# A minibinder against an arthropod beta-lactamase-like protein 2

The starting design was a 92-residue minibinder that sat with its fourth strand along a hydrophobic strand of the target, beta-lactamase-like protein 2 from Arthropoda. Every structure and binding outcome here was predicted by computation, and none was measured.

Target sequence: MSAKIPSVSQLSSRIIRVLGMNPGPMTLQGTNSYILGTGKRRLLLDTGEPDHLEYVNNLKQVLSKESISLEHIVLSHWHRDHVGGLQDIYKHINPDDATIWKHKGTDPESQSTDFMPENKTLQTLSDGQVLTVEGATLRCVYYGVIFIVIINSTLK

Starting binder sequence: EVINLPGVTIRELGDGDGDDALKNVEIFVTVPDKNGEKEKTYDIIRVGMTKRMYKKFVRKLKKMTAEERAAFFDKLANDPNASKVLEKLLNQ

The two are predicted to dock like this:
């Protein structure tokens, strides 16, 4: 039996992984989403698939338990299992102060905004752009989709 | 699966097998401690490459020294033109 990946994992002091609870052939044990930072306002990278209430509840519990909220929501690319949970997040969590970001890409499918919640604006994330929250910096490098999180090196 | 190189750990997670499947990897980069200097750590959480490009990327990293890998990731983290650095690596 392959080792089961936990639904919520603290990967480092700056990174919490939250599985999308959407196992399948294209997603294996589930799509990864990540909460980045160390402060009260964090960055969420990717949102899983639609209609996975267990994912939304796990995300909500992490935010509540840590007394944190989202400054940025970043969508790495257009695939349904990365953009698709955004509406559910707004329905059940309603992170109304968050800015939503995505790189446009070059494919026609990358241009769609059908995944967006009502009355929210999608900001364009540019190659080389930096987004910052306390304790984490995301630099957007687009050759494919590569994100760099810069962590100050302090051993404690 | 985990790939360990001096200063770099790549953890392969959750990639699909579809036509346009992207490799979903966690990369941890630790710059070795220098005498009296702070150690830097970079986490690269999402790599969106075709499987072919990902295999090439890993092969290129394996051919580097530890110093070259540290410099490469430091450049990715700090250069606003990092996409050209990555493009050059993958197209050689």
């Amino acid at each position: 039996m392959s080792a089961k990946i936990p639904s919520v994992s603290q990967l480092s002091s700056r990174i919490i992984r939250v599985l999308g609870m959407n196992p399948g052939p294209m997603t294996l044990q589930g799509t990864n989403s990540y909460i980045l930072g160390t402060g009260k306002r964090r960055l969420l990278l990717d949102t899983g698939e639609p209609d996975h209430l267990e994912y939304v509840n796990n995300l909500k519990q992490v935010l509540s338990k840590e007394s944190i909220s989202l400054e940025h929501i970043v969508l790495s690319h257009w695939h349904r299992d990365h953009v698709g949970g955004l509406q559910d997040i707004y329905k059940h969590i309603n992170p109304d102060d968050a800015t939503i970001w995505k790189h446009k890409g070059t494919d026609p499918e990358s241009q769609s905004t059908d995944f967006m919640p009502e009355n929210k604006t999608l900001q364009t994330l540019s190659d080389g752009q930096v987004l910052t929250v306390e304790g984490a910096t995301l630099r957007c490098v687009y050759y494919g989709v590569i994100f760099i999180v810069i962590i100050n090196s302090t051993l404690k | 699966e985990v790939i360990n190189l001096p200063g770099v750990t790549i953890r392969e997670l959750g990639d699909g097998d579809g036509d346009d499947a992207l490799k979903n990897v966690e990369i941890f980069v630790t710059v070795p401690d220098k005498n009296g200097e702070k150690e830097k750590t970079y986490d690269i959480i999402r790599v969106g490459m075709t499987k072919r490009m990902y295999k090439k990327f890993v092969r290129k990293l394996k051919k580097m020294t530890a110093e070259e890998r540290a410099a490469f990731f430091d450049k990715l983290a700090n250069d606003p033109n990092a996409s050209k650095v990555l493009e050059k690596l993958l197209n050689q």

Binder Y42, I44, R46 and M49 lay against target I150, I148, F147 and I146, respectively, while binder I45 reached into a patch formed by target I15, Y34, L36 and L45. On strand 3, binder E26 made a salt bridge with target R17 and a hydrogen bond to target Y34. Helix 3 of the binder covered target D127, V141, Y143 and I146.

Each candidate was built on the best design so far, the baseline, and compared with it. Residues below belong to the binder unless marked as the target's.

## The binder's sheet and nearby loops

Candidate 1, L13V, was predicted to be a wash. The strand 2 leucine had only grazed target R17 and N32, and valine did the same while also brushing target Y34. Elsewhere, L22 drew back from target H77 and H79, and R46 from target F147. The starting design remained the baseline.

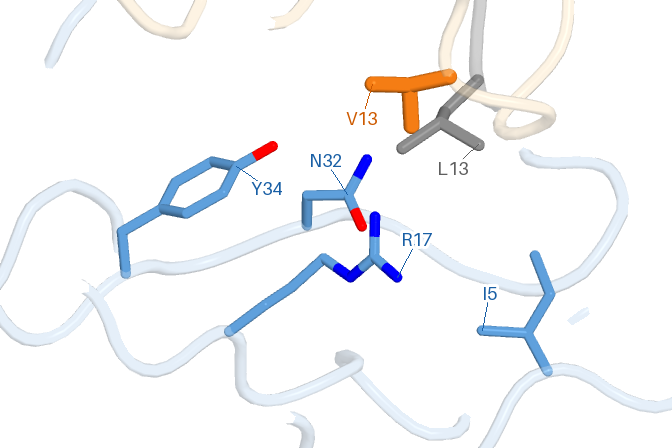
L13V, with the old side chain in gray, the new one in orange, and target I5, R17, N32 and Y34 in blue. These views use one predicted model apiece and draw its polar contacts as dashes; the description keeps to bonds found in a majority of the models.

Carrying L13V, G18D and E39V, candidate 2 was predicted to bind like the baseline. Position 13 stayed marginal, and loop position 18 skimmed target M26 as either residue. On strand 4, V39 turned a faint contact with target L155 into a hydrogen bond between backbones. Valine suits a strand, but the set brought no net gain and was dropped.

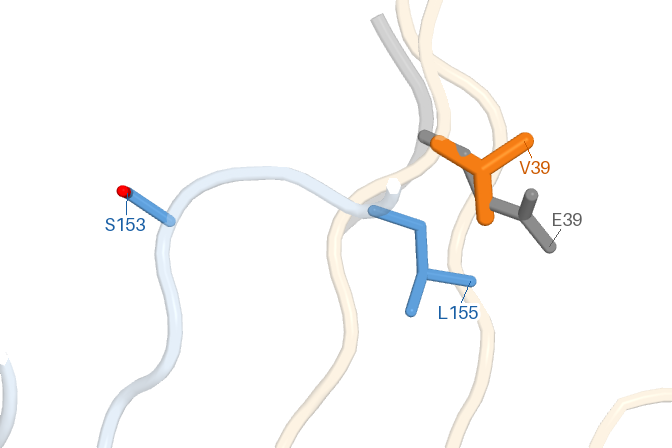
E39V beside target S153 and L155.

With G48A, candidate 3 was expected to attach about as firmly as the baseline. The strand 4 glycine had hardly reached target V145 and I146, whereas alanine formed a main-chain hydrogen bond with the latter. Lost packing on target H77 and F147 may have offset this, and the mutation was not kept.

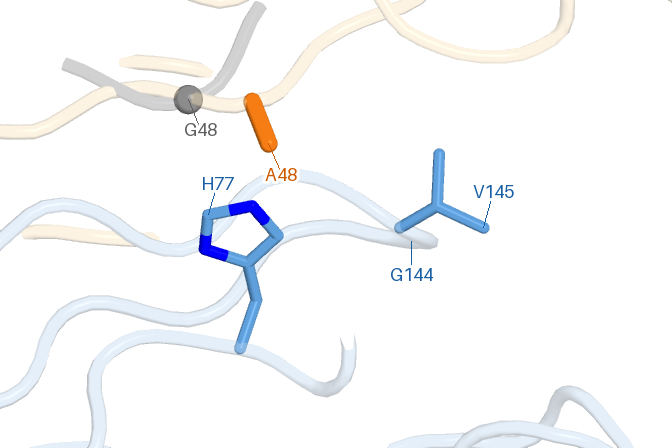
G48A with target H77, G144 and V145.

Candidate 4, N81D, was computed to be a probable wash. Neither residue at this loop position held a lasting contact with the target, which may explain the indifference. Nearby D79 gained a backbone hydrogen bond to target R139, while R46 lost target F147. The baseline stood.

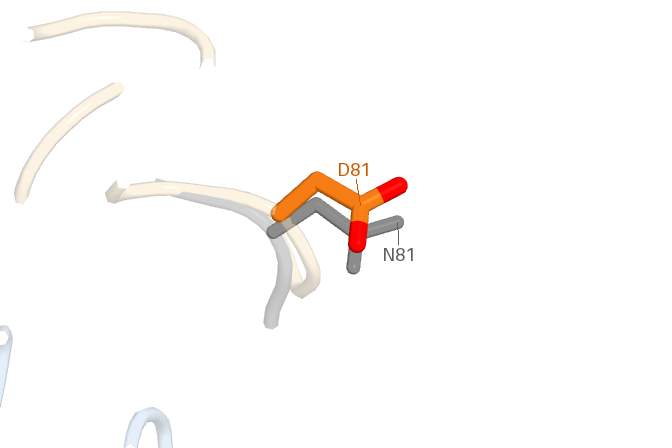
N81D, with no target residue close enough to be drawn.

Carrying R46I, candidate 5 was predicted to bind far better than the baseline. On strand 4, arginine had rested against target F147, and isoleucine settled against target I148. A branched, nonpolar side chain favors strand geometry and probably suited this greasy surface better than a long, charged one.

Contacts also shifted across the sheet. L13 now leaned on target R17, N24 hydrogen-bonded to target Y34 and E26 met target L11, while L22 eased away from target H77 and H79. R46I was carried forward in the new baseline.

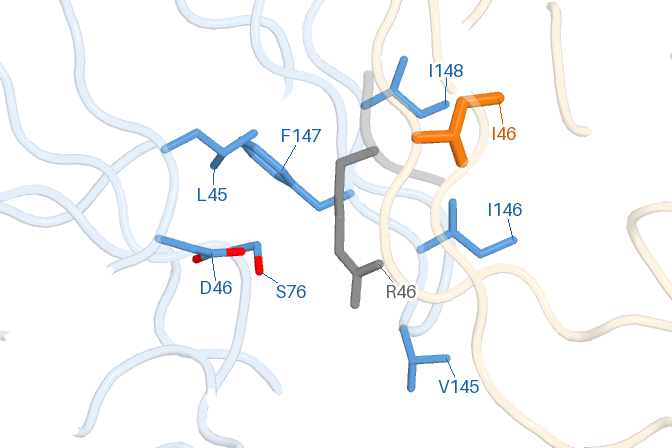
R46I among target L45, D46, S76 and V145 through I148.

## Around target Y34 and R17, and along the paired strands

With N24H, candidate 6 was expected to hold the target about as firmly as the baseline. The strand 3 asparagine had touched target N32 and hydrogen-bonded to target Y34. Histidine lay against both, apparently an even exchange of a hydrogen bond for ring packing. N24 was retained.

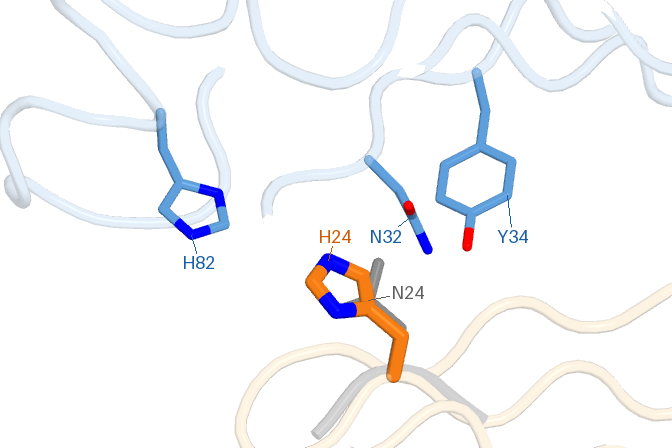
N24H with target N32, Y34 and H82.

Candidate 7 combined L13E, E26K and I45L, and the prediction was a probable impairment. E13 gained a salt bridge with target R17 and a backbone hydrogen bond to target N32. K26, however, lost the glutamate's links to target R17 and Y34, keeping only target L11. L45 preserved the backbone pairing with target V149 and the contact with target Y34, but no longer reached target I15 or L36. F28 also came off target L11 and S12.

Either the charge reversal near an arginine or the poorer fit of leucine could have been responsible, but neither was tested alone. The set was discarded.

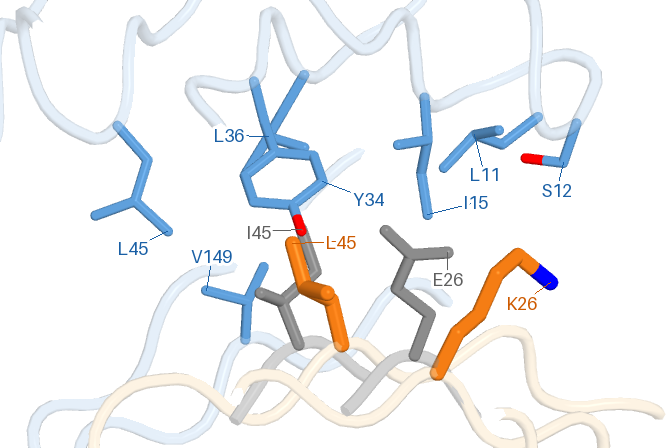
I45L and E26K, with target residues including L11, I15, Y34, L36 and V149.

Carrying E26A, Y42R and L86I, candidate 8 was modelled as binding like the baseline. A26 gave up all the glutamate's steady contacts. On strand 4, R42 stayed against target I150 and replaced packing on target N152 with a hydrogen bond. On helix 3, I86 kept target Y143 and added target I148. The E26 salt bridge thus looked dispensable in this combination, although the other mutations may have compensated. None was kept.

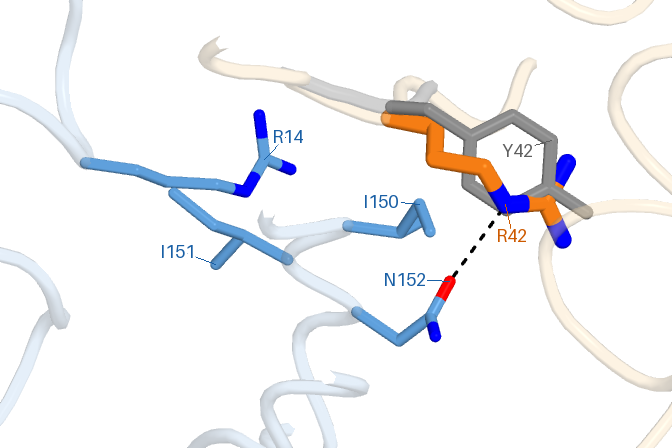
Y42R with target R14, I150, I151 and N152.

## Loops and edges of the interface

With D15M, candidate 9 was expected to attach with much the same firmness. The loop aspartate had skirted target S2 and L28, and methionine only brushed the latter, so it probably buried little of its nonpolar surface. I45 also lost target L36. The baseline was unchanged.

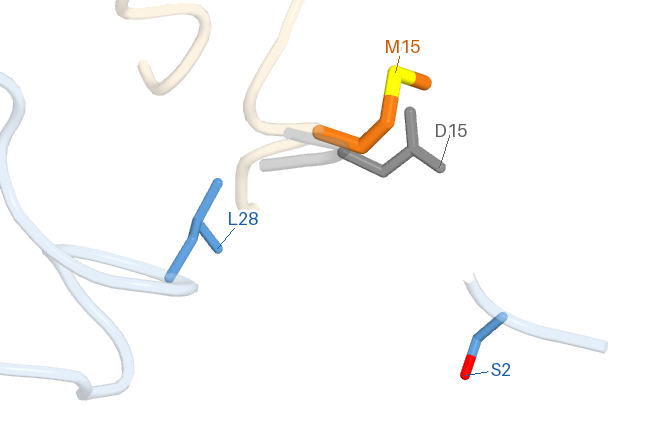
D15M near target S2 and L28.

Candidate 10, with L22K, A82K and N91S, was a predicted impairment. Position 22 on strand 3 stayed peripheral. On helix 3, K82 kept the alanine's contact with target V141 but pressed a positive charge against target R139. In the following loop, S91 lost the asparagine's hydrogen bond to target Y143, and strand 4 also shed contacts with target R14, L36 and I150. Charge repulsion and the missing bonds were plausible causes that could not be separated. The set was dropped.

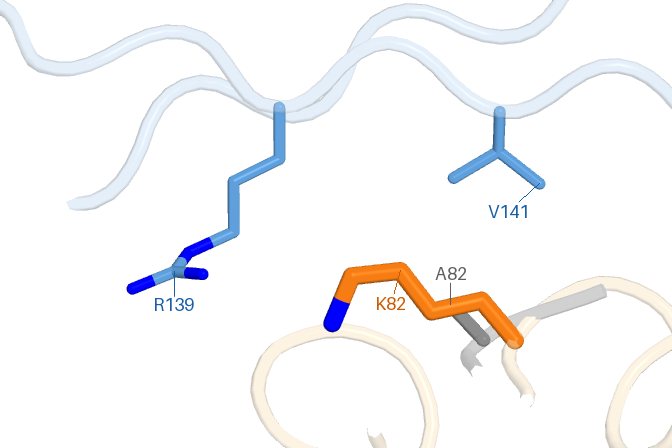
A82K with target R139 and V141.

Carrying T41K, candidate 11 was predicted to bind much as the baseline did. Lysine kept the backbone hydrogen bond from this strand 4 position to target R14 but lost the threonine's additional bond to it. That bond apparently mattered little, and T41 stayed.

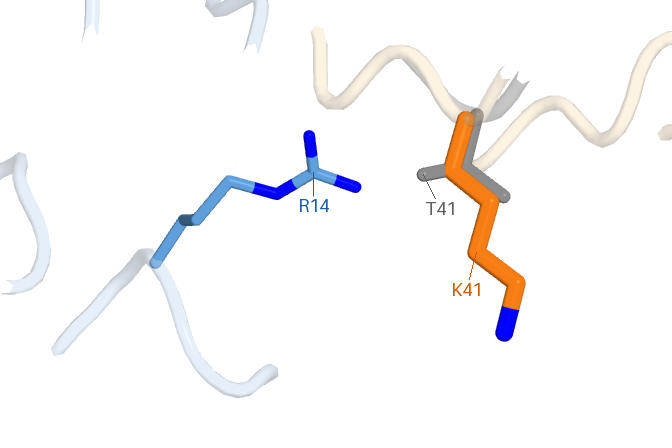
T41K beside target R14.

## Helix 3, the sheet and the target's surface around Y143

With L13E, D15A and S83A, candidate 12 was expected to attach about equally firmly. E13 replaced packing on target R17 with a salt bridge, and A15 remained at the fringe near target L28. On helix 3, A83 lost the serine's hydrogen bond to target D127. N24 also lost its bond to target Y34, and Y42 left target I150. Gains and losses may have cancelled, and the set was not adopted.

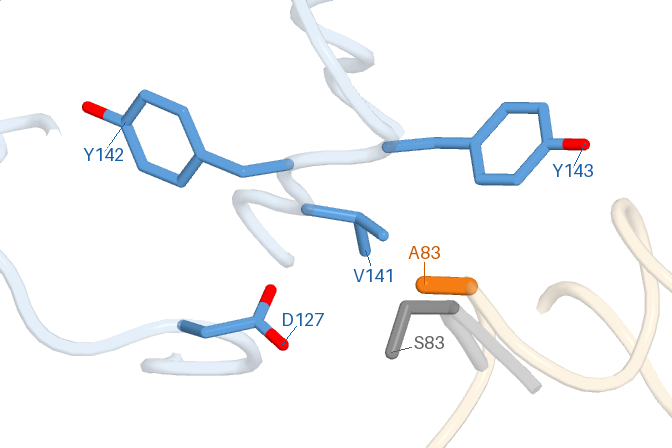
S83A with target D127, V141, Y142 and Y143.

Candidate 13, combining L13V, G48A and L86R, was computed to be a probable improvement. V13 loosened the contact with target R17, while A48 closed onto target V145. Where L86 had simply rested on target Y143, arginine lay across target V141 and Y143, made a salt bridge with target D127 and hydrogen-bonded to the backbone of target Y142. V85 gained target V141 and I148, although S83 lost its bond to target D127 and E87 left target Y143.

Arginine's nonpolar stem and charged tip seemed well matched to a hydrophobic patch bordered by an aspartate. L13V and G48A had each been neutral alone, but that was before R46I, and L86R was never isolated, so the gain belonged to the combination. All three entered the new baseline.

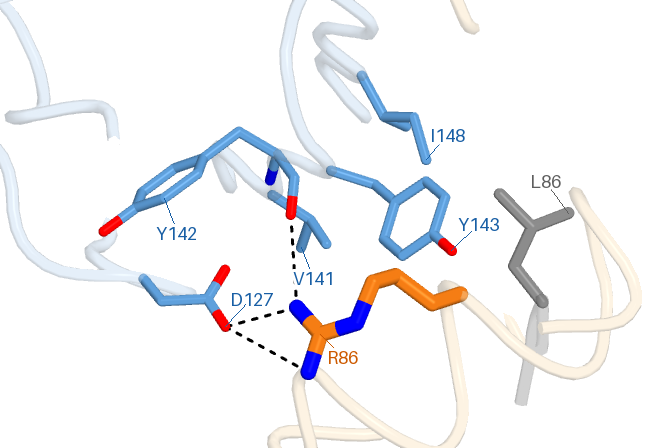
L86R with target D127, V141, Y142, Y143 and I148.

Carrying L90V, candidate 14 was predicted to bind worse than the baseline. The helix 3 leucine had spanned target Y143, I146 and I148, and valine reached only the first. V85 also lost target I148, and Q92 lost target Y143. Valine, shorter and less suited to a helix, probably left this patch underfilled. L90 was retained.

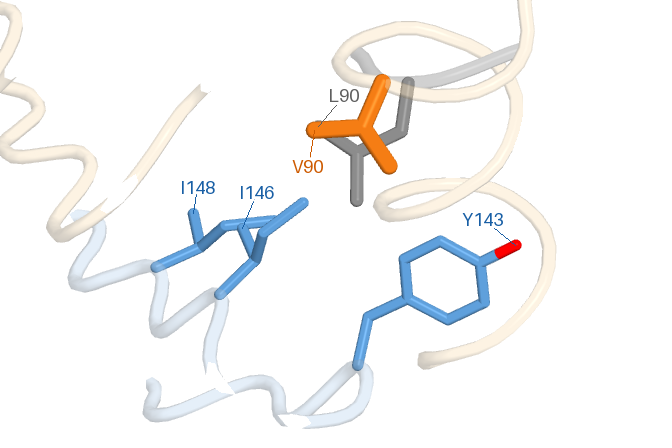
L90V with target Y143, I146 and I148.

With A48M, candidate 15 was expected to attach about as firmly as the baseline. Methionine kept target V145 and extended to target H77, while D15 gained a hydrogen bond to target Q29. The added contacts did not explain the flat result, and A48 stayed.

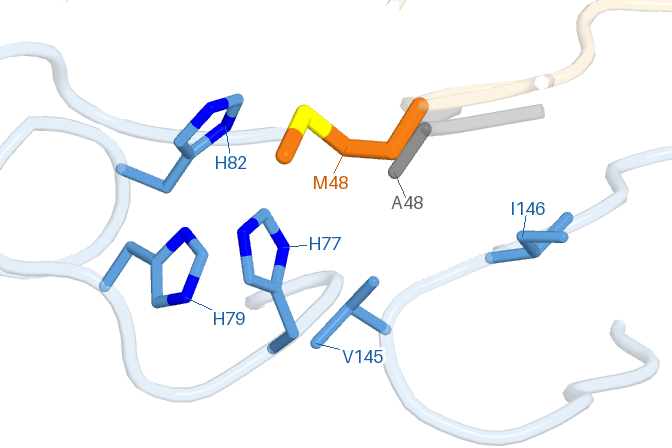
A48M with target H77, H79, H82, V145 and I146.

## The whole interface

The best design was candidate 13, which differed from the start by L13V, R46I, G48A and L86R. It was predicted to bind far better than the starting design, and its interface was modelled with confidence.

Final binder sequence: EVINLPGVTIREVGDGDGDDALKNVEIFVTVPDKNGEKEKTYDIIIVAMTKRMYKKFVRKLKKMTAEERAAFFDKLANDPNASKVREKLLNQ

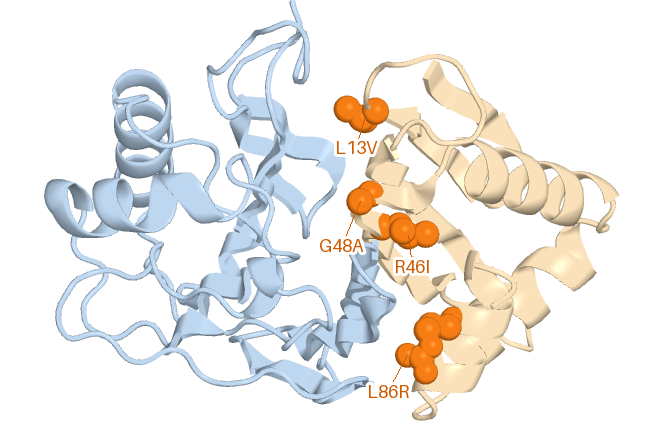
The final complex, with the target in pale blue, the binder in pale orange and the side chains that differ from the start as orange spheres.

The predictions favored a binder strand paired through the backbones of D43, I45 and V47 with target I151, V149 and F147. Branched hydrophobic side chains suited its middle, with I45 against target I15, Y34 and L36, and I46, the only mutation that helped alone, against target I148. On helix 3, they favored leucine's reach at position 90 and, in combination with V13 and A48, an arginine at 86 bridging to target D127. Position 48 tolerated several sizes, and peripheral changes at 15, 41 and 81 made little difference.

The predictions argued against arginine at 46 and valine at 90. Less certainly, because these mutations came in groups, they disfavored lysine at 26 or 82 near the target's arginines, leucine at 45 and serine at 91.